The target was the ribbon-helix-helix protein CopG domain-containing protein from Clostridia.

Target sequence: MEPRLSHQVSVRFDKPMFAKLWAASTAEGITVAEQVRRIVEAYFRGESARVGAPVVEDAVRRVMEPHIDRLAGMIAHNGVAAGTAAWLAKALVNLLTEVDPDDAWDQAVARAKAGVRRSMKENTEVEQVDED

Starting minibinder: PRLSRRQLEDIKELIEDIIEELERIIKSLRKIIAILEAMGFSGITEVLIEQAEDNIDYAEGIIELFEELYDIAEDKLNS

Folding the sequences together gives this model.
């Protein structure tokens, strides 16, 4: 079964970028849409650095930017949700213990941040432990 | 104890629900990392992958704290 073009994105280019795409597509005798598809395919095959330096990189970046922005927003949303849970933990420290929740909270946050920054920089430990 | 038995049992149930939500957050972040890795953009996606991994470690640390609070609530119920 041959691949079909079943997914669509709508993208806009400024005048200089579109002129470059139009010139390249005209030179190849293909549509601008096909030129963009070829550039994206070459980028994912690791050929982007060899296929038309700045024009290729800029075109791929612009096509992918909205999807990357959406993923960044999802990451931020999940971070806020975890922060909300952290607030609830602070309230429960106060309710369950006689310890000042701000002191206990500061120690817990410092421990979590240190683990995040350093273990994740070394990375392989977190990936290997994740099977729990 | 300052908290009634019913309140302590409600707190344990709340903690269980929060841990479950945090585990769903971790699962979502891992899916996002897999998507970013499949994209293959080293410069563009590396920062986002690091941020997602940082959020996973943060959520895991919060789960550990809730587990400790769960044990404290259990101890108060048994005392």
């Amino acid at each position: 079964m041959e691949p079909r073009l079943s997914h669509q994105v709508s993208v806009r280019f400024d005048k200089p970028m579109f002129a470059k795409l139009w010139a390249a597509s005209t030179a190849e005798g293909i549509t601008v849409a096909e030129q963009v598809r070829r550039i994206v395919e070459a980028y994912f095959r690791g050929e982007s650095a060899r296929v038309g330096a700045p024009v290729v990189e800029d075109a791929v970046r612009r096509v992918m930017e909205p999807h990357i922005d959406r993923l960044a927003g999802m990451i931020a949303h999940n971070g806020v949700a975890a922060g909300t849970a952290a607030w609830l933990a602070k309230a429960l420290v106060n309710l369950l213990t006689e310890v000042d929740p701000d002191d206990a909270w500061d120690q817990a946050v410092a421990r979590a941040k240190a683990g995040v920054r350093r273990s994740m920089k070394e990375n392989t430990e977190v990936e290997q432990v994740d099977e729990d | 104890p300052r908290l009634s038995r019913r309140q302590l049992e409600d707190i344990k149930e709340l903690i269980e629900d929060i841990i479950e939500e945090l585990e769903r957050i971790i699962k979502s972040l891992r899916k996002i990392i897999a998507i970013l890795e499949a994209m293959g953009f080293s410069g563009i996606t590396e920062v986002l992958i690091e941020q997602a991994e940082d959020n996973i470690d943060y959520a895991e640390g919060i789960i550990e704290l809730f587990e400790e609070l769960y044990d404290i609530a259990e101890d108060k119920l048994n005392s």

All structures and binding outcomes here were predicted by computation, not measured.

The first design made two substitutions in the binder, F41->D and Y58->F. The loop residue F41 had rested against target Y43, V60, M64 and I68, and Y58, in helix 2, against target A82. The resulting binder was predicted to hold about as tightly as the starting one, which remained the working design. D41 kept no lasting contact and the pose shifted, while F58 reached target A82, A86 and W105. Losses and gains may have cancelled.

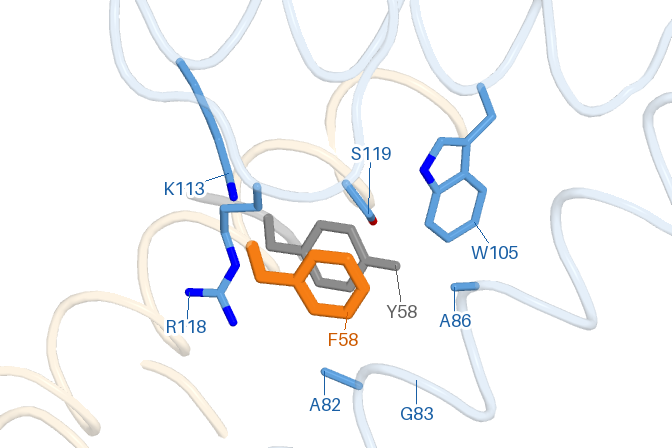
Y58->F near target A82, A86 and W105, with the old side chain gray, the new one orange and target residues blue. In every panel, a dashed line is a polar contact in that particular model; a bond that most other predictions lack is treated as absent in the text.

Next came D54->E and Y58->Q in helix 2, where D54 had grazed target V116 and M120 and Y58 had leaned on target A82. The modelling suggested no real difference in affinity. E54 made no steady contact and Q58 only brushed target A82 and A112, so a ring at position 58 seemed dispensable here.

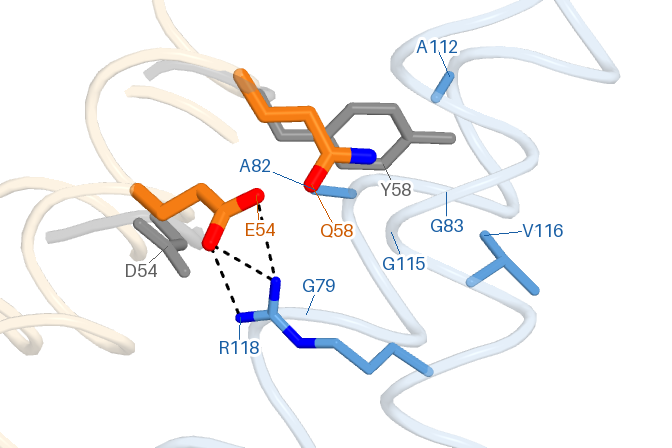
Y58->Q and D54->E near target A82, A112 and V116.

I72->V shortened a helix 2 residue that had lightly touched target L96 and T97. When the binder took it on, predicted binding hardly changed. V72 settled against both residues, but binder K76 lost its hydrogen bond to the target's L96 backbone, perhaps an even trade.

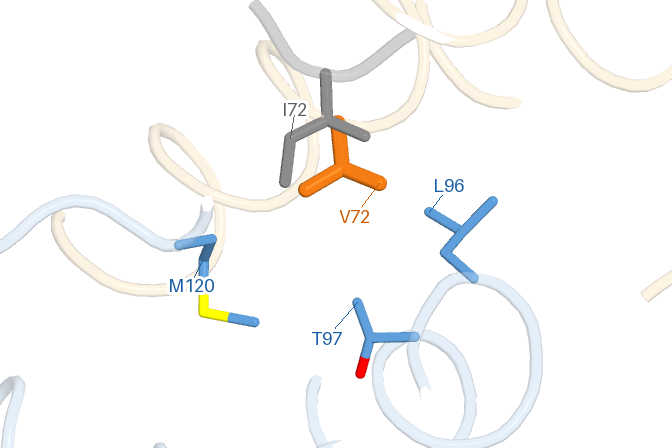
I72->V beside target L96 and T97.

F41->L replaced the loop ring that lay against target Y43, V60, M64 and I68. Computed affinity was essentially conserved. L41 kept only target V60, which suggested that the ring's broader reach added little.

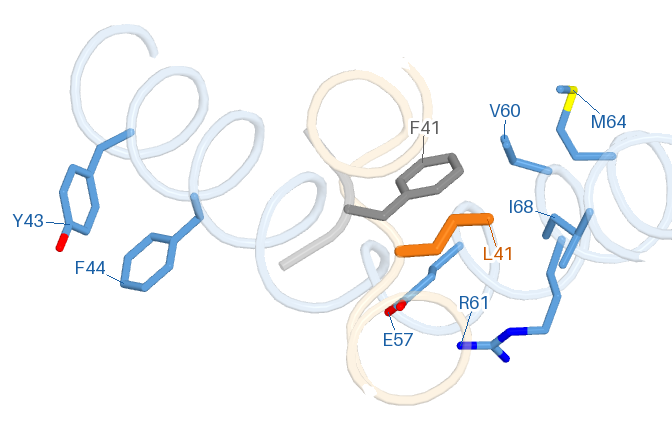
F41->L among target Y43, V60, M64 and I68.

R2->W and I72->W put tryptophans near the binder's ends, where R2 had skimmed target E98, and I72 target L96 and T97. Relative to the working design, the pair made the predicted interaction weaker. The binder could not be placed reliably on the target, so no contacts explained the loss or singled out either substitution.

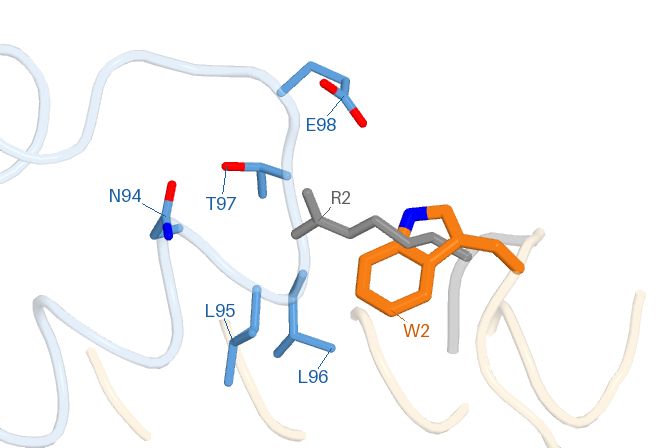
R2->W overlaid on the earlier design's pose, near target L95, L96 and E98.

Another design combined I25->S with K76->I. In helix 1, I25 had met target N78 and A81; in helix 2, K76 had touched target L96 and hydrogen-bonded to its backbone. This binder was modelled as about as tight as the working design. S25 hydrogen-bonded to target N78, possibly offsetting the change at I76, which merely grazed target L96. The starting sequence stayed in place.

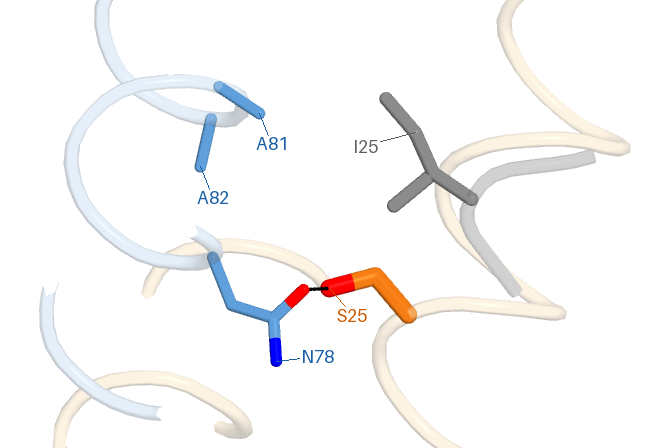
I25->S beside target N78, A81 and A82.

G61->A added a methyl group in helix 2, where glycine had made no steady target contact. The prediction read as a gain in affinity, and this became the working design. A61 nestled against target W105 and V109. Elsewhere, binder I62 also reached target W105, binder I19 met target M120, and binder E23 formed a salt bridge with target R117. Alanine probably filled a small gap while steadying the helix, which glycine tends to loosen.

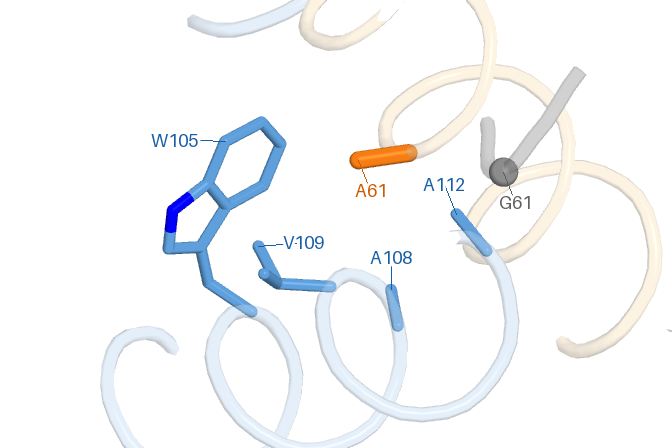
G61->A near target W105, A108, V109 and A112.

L48->K and L65->H changed two helix 2 leucines, the first lying against target A72 and I75, the second against target A89, V93 and A104. Taking on both brought a large loss of predicted binding. No dependable pose emerged. Burying charged or polar groups against these nonpolar patches was a plausible cost, though either substitution could have been responsible.

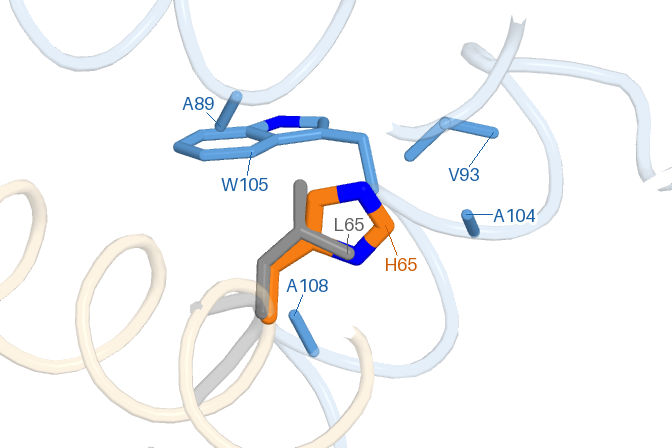
L65->H overlaid on the earlier design's pose, near target A89, V93 and A104.

I15->K altered a helix 1 residue that had sat against target L92. Introduced alone, it left the computed affinity severely compromised, and the binder's placement became uncertain. Lysine is costly to strip of water, so it probably suited neither that leucine contact nor the binder's own packing.

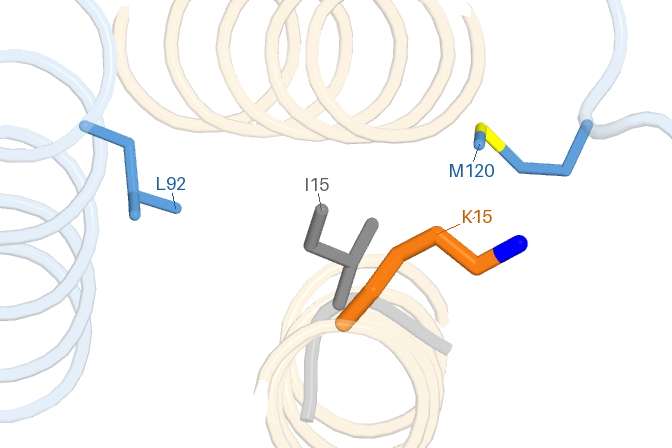
I15->K near target L92 and M120.

F66->Y added a hydroxyl to a helix 2 ring resting on target A85, L88, A89 and L92. The modelled interaction was neither clearly stronger nor weaker, and the working design kept F66. Y66 hydrogen-bonded to the backbone of target A85 and A89, but its contact with target L88 went, as did binder E23's salt bridge. The new bonds may only have covered those losses.

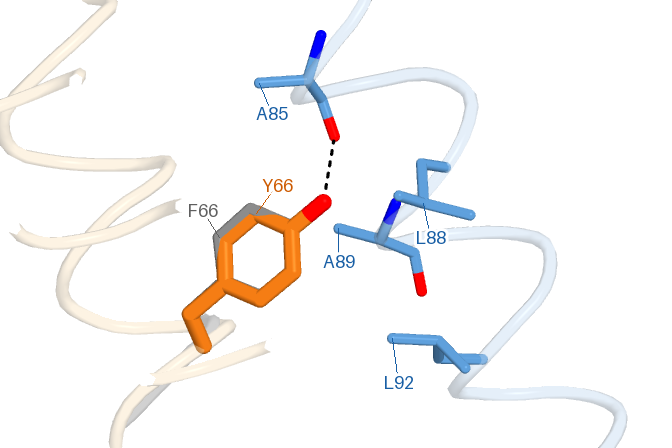
F66->Y among target A85, L88, A89 and L92.

G40->L and A61->F enlarged two small residues. G40, in the loop, had no lasting target contact, while A61 touched target W105 and V109. The result was predicted to be a looser binder than the working design. L40 found no partner, F61 lay against target W105, A108 and A112, and binder I19 and E23 lost their contacts with target M120 and R117. The ring may have been too bulky, or the loop may have needed glycine's flexibility.

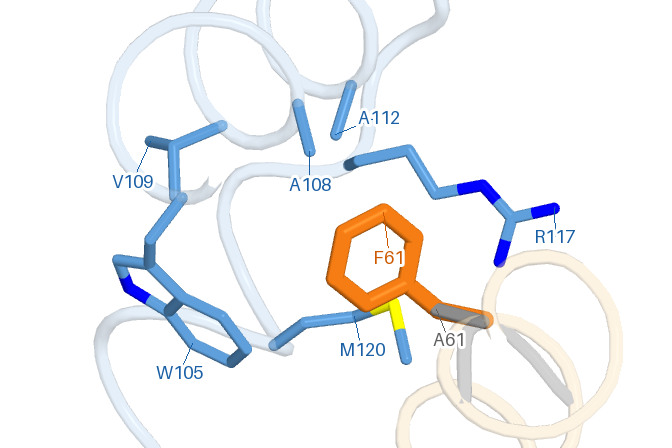
A61->F near target W105, A108 and A112, with the old binder overlaid on the new pose.

E53->K reversed a charge at a helix 2 position with no steady hold on the target. The computed verdict was no real difference in affinity. K53 stayed unengaged too, presumably facing solvent, and was not kept.

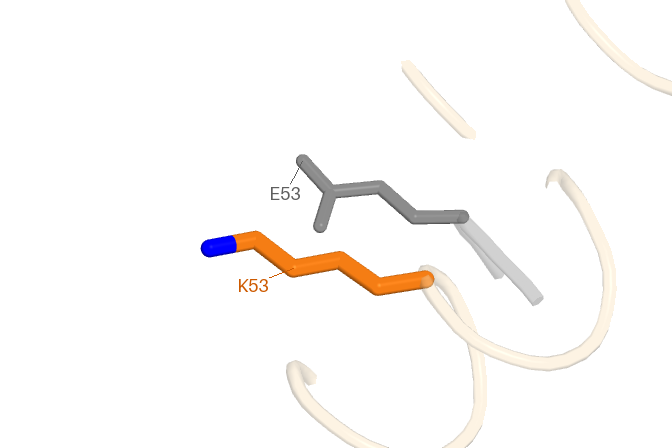
E53->K, with no target residue near enough to draw.

L69->T changed a helix 2 leucine seated among target A89, L92, V93 and L96. With it, predicted binding fell sharply. T69 reached only target L92 and V93, and binder L22 parted from target A82. Threonine, shorter, more polar and less comfortable in a helix, probably left this hydrophobic pocket underfilled.

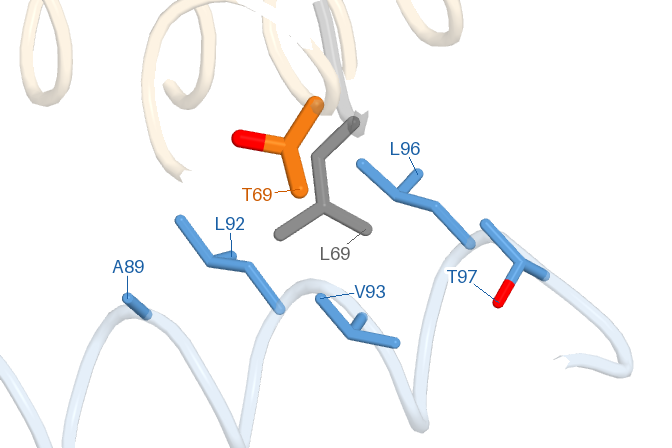
L69->T among target A89, L92, V93 and L96.

I25->R and F41->Y came together. In the working design, I25 touched target N78, and F41 touched target V60, M64 and I68. The pair lowered the expected affinity. R25 hydrogen-bonded to target H77 and N78, but Y41 kept only target V60, and binder I19, L22 and E23 lost contacts. Since position 41 had tolerated shedding contacts before, arginine unsettling helix 1 was one possibility, although neither substitution was tested alone.

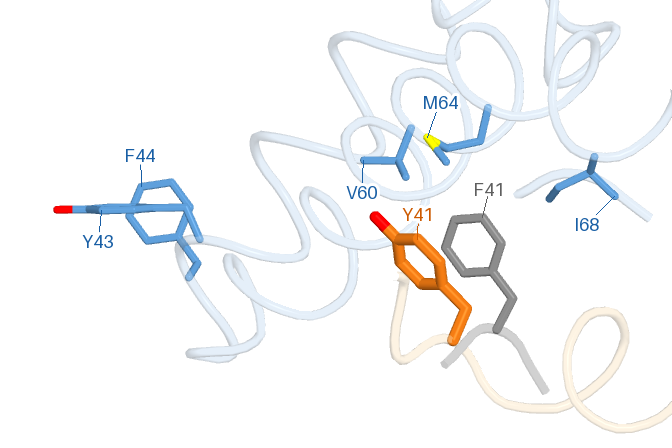
F41->Y near target Y43, V60, M64 and I68.

F66->Y returned alongside E68->W in helix 2. F66 lay on target A85, L88, A89 and L92, and E68 formed a salt bridge with target R111. Together they made the predicted interaction far stronger, and both joined A61 in the working design. Y66 again hydrogen-bonded to the backbone of target A85 and A89, while W68 spread across target V93, T97, V99 and A104. Because F66->Y alone had changed little, the gain likely came from tryptophan covering this largely nonpolar patch, possibly with help from the tyrosine.

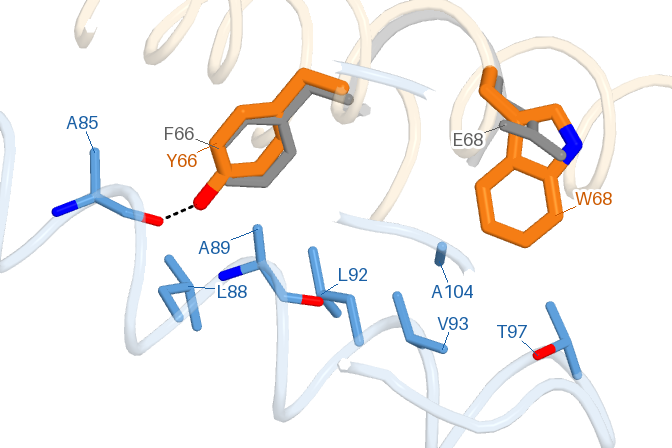
F66->Y and E68->W near target A85, A89, V93, T97 and A104.

N55->V replaced a helix 2 asparagine that hydrogen-bonded to the backbone of target I75. The resulting binder was predicted to be tighter and became the working design. V55 sat against target G79, while binder S28 lost its hydrogen bond to target N78. Glycine leaves a hollow on a helix surface, and a compact nonpolar side chain there may have been worth more than the lost bonds.

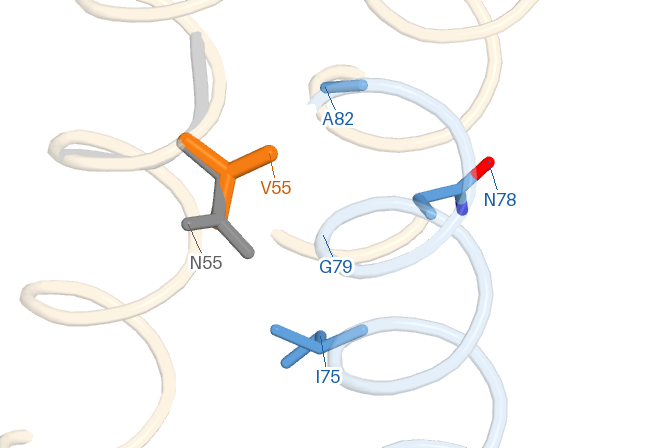
N55->V near target I75, N78 and G79.

E53->K was then tried in this background, where E53 still had no steady target contact. The prediction again pointed to no real difference in affinity. K53 found no partner either, which likely explained the indifference, and E53 stayed.

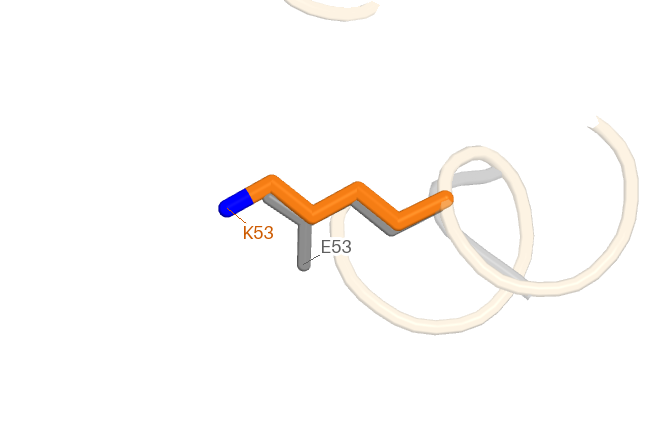
E53->K, with no target residue within drawing distance.

The best design overall carried N55->V, G61->A, F66->Y and E68->W, and was predicted to bind far better than the start, with a confidently modelled interface.

Final sequence: PRLSRRQLEDIKELIEDIIEELERIIKSLRKIIAILEAMGFSGITEVLIEQAEDVIDYAEAIIELYEWLYDIAEDKLNS

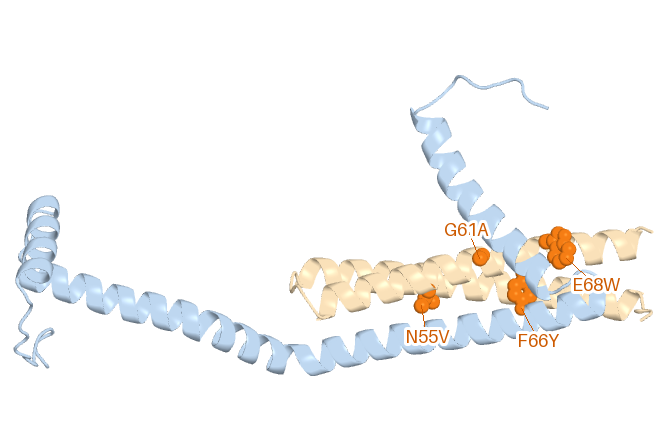
The whole final complex, with the target pale blue, the binder pale orange and side chains that differ from the start as orange spheres.

For this target, the predictions favored a hydrophobic binder face with side chains sized to the surface beneath them. That meant valine at 55 over target G79, alanine at 61 against target W105 and V109, and tryptophan at 68 across target V93, T97, V99 and A104. Position 66 accepted phenylalanine or tyrosine, though W68 was only tried with tyrosine. The predictions also favored keeping binder I15 and L69 large and nonpolar around target L92, and probably binder L48 and L65 too, which were only changed together.

Binder positions 53, 54 and 58 were forgiving, as were leucine at 41 and valine at 72. The main thing to avoid was a charged or polar side chain at the central hydrophobic contacts. Extra bulk at 61 or 72 was also suspect, though only from paired substitutions. New hydrogen bonds did not by themselves improve predicted binding; the gains came with nonpolar side chains that fitted the target's surface.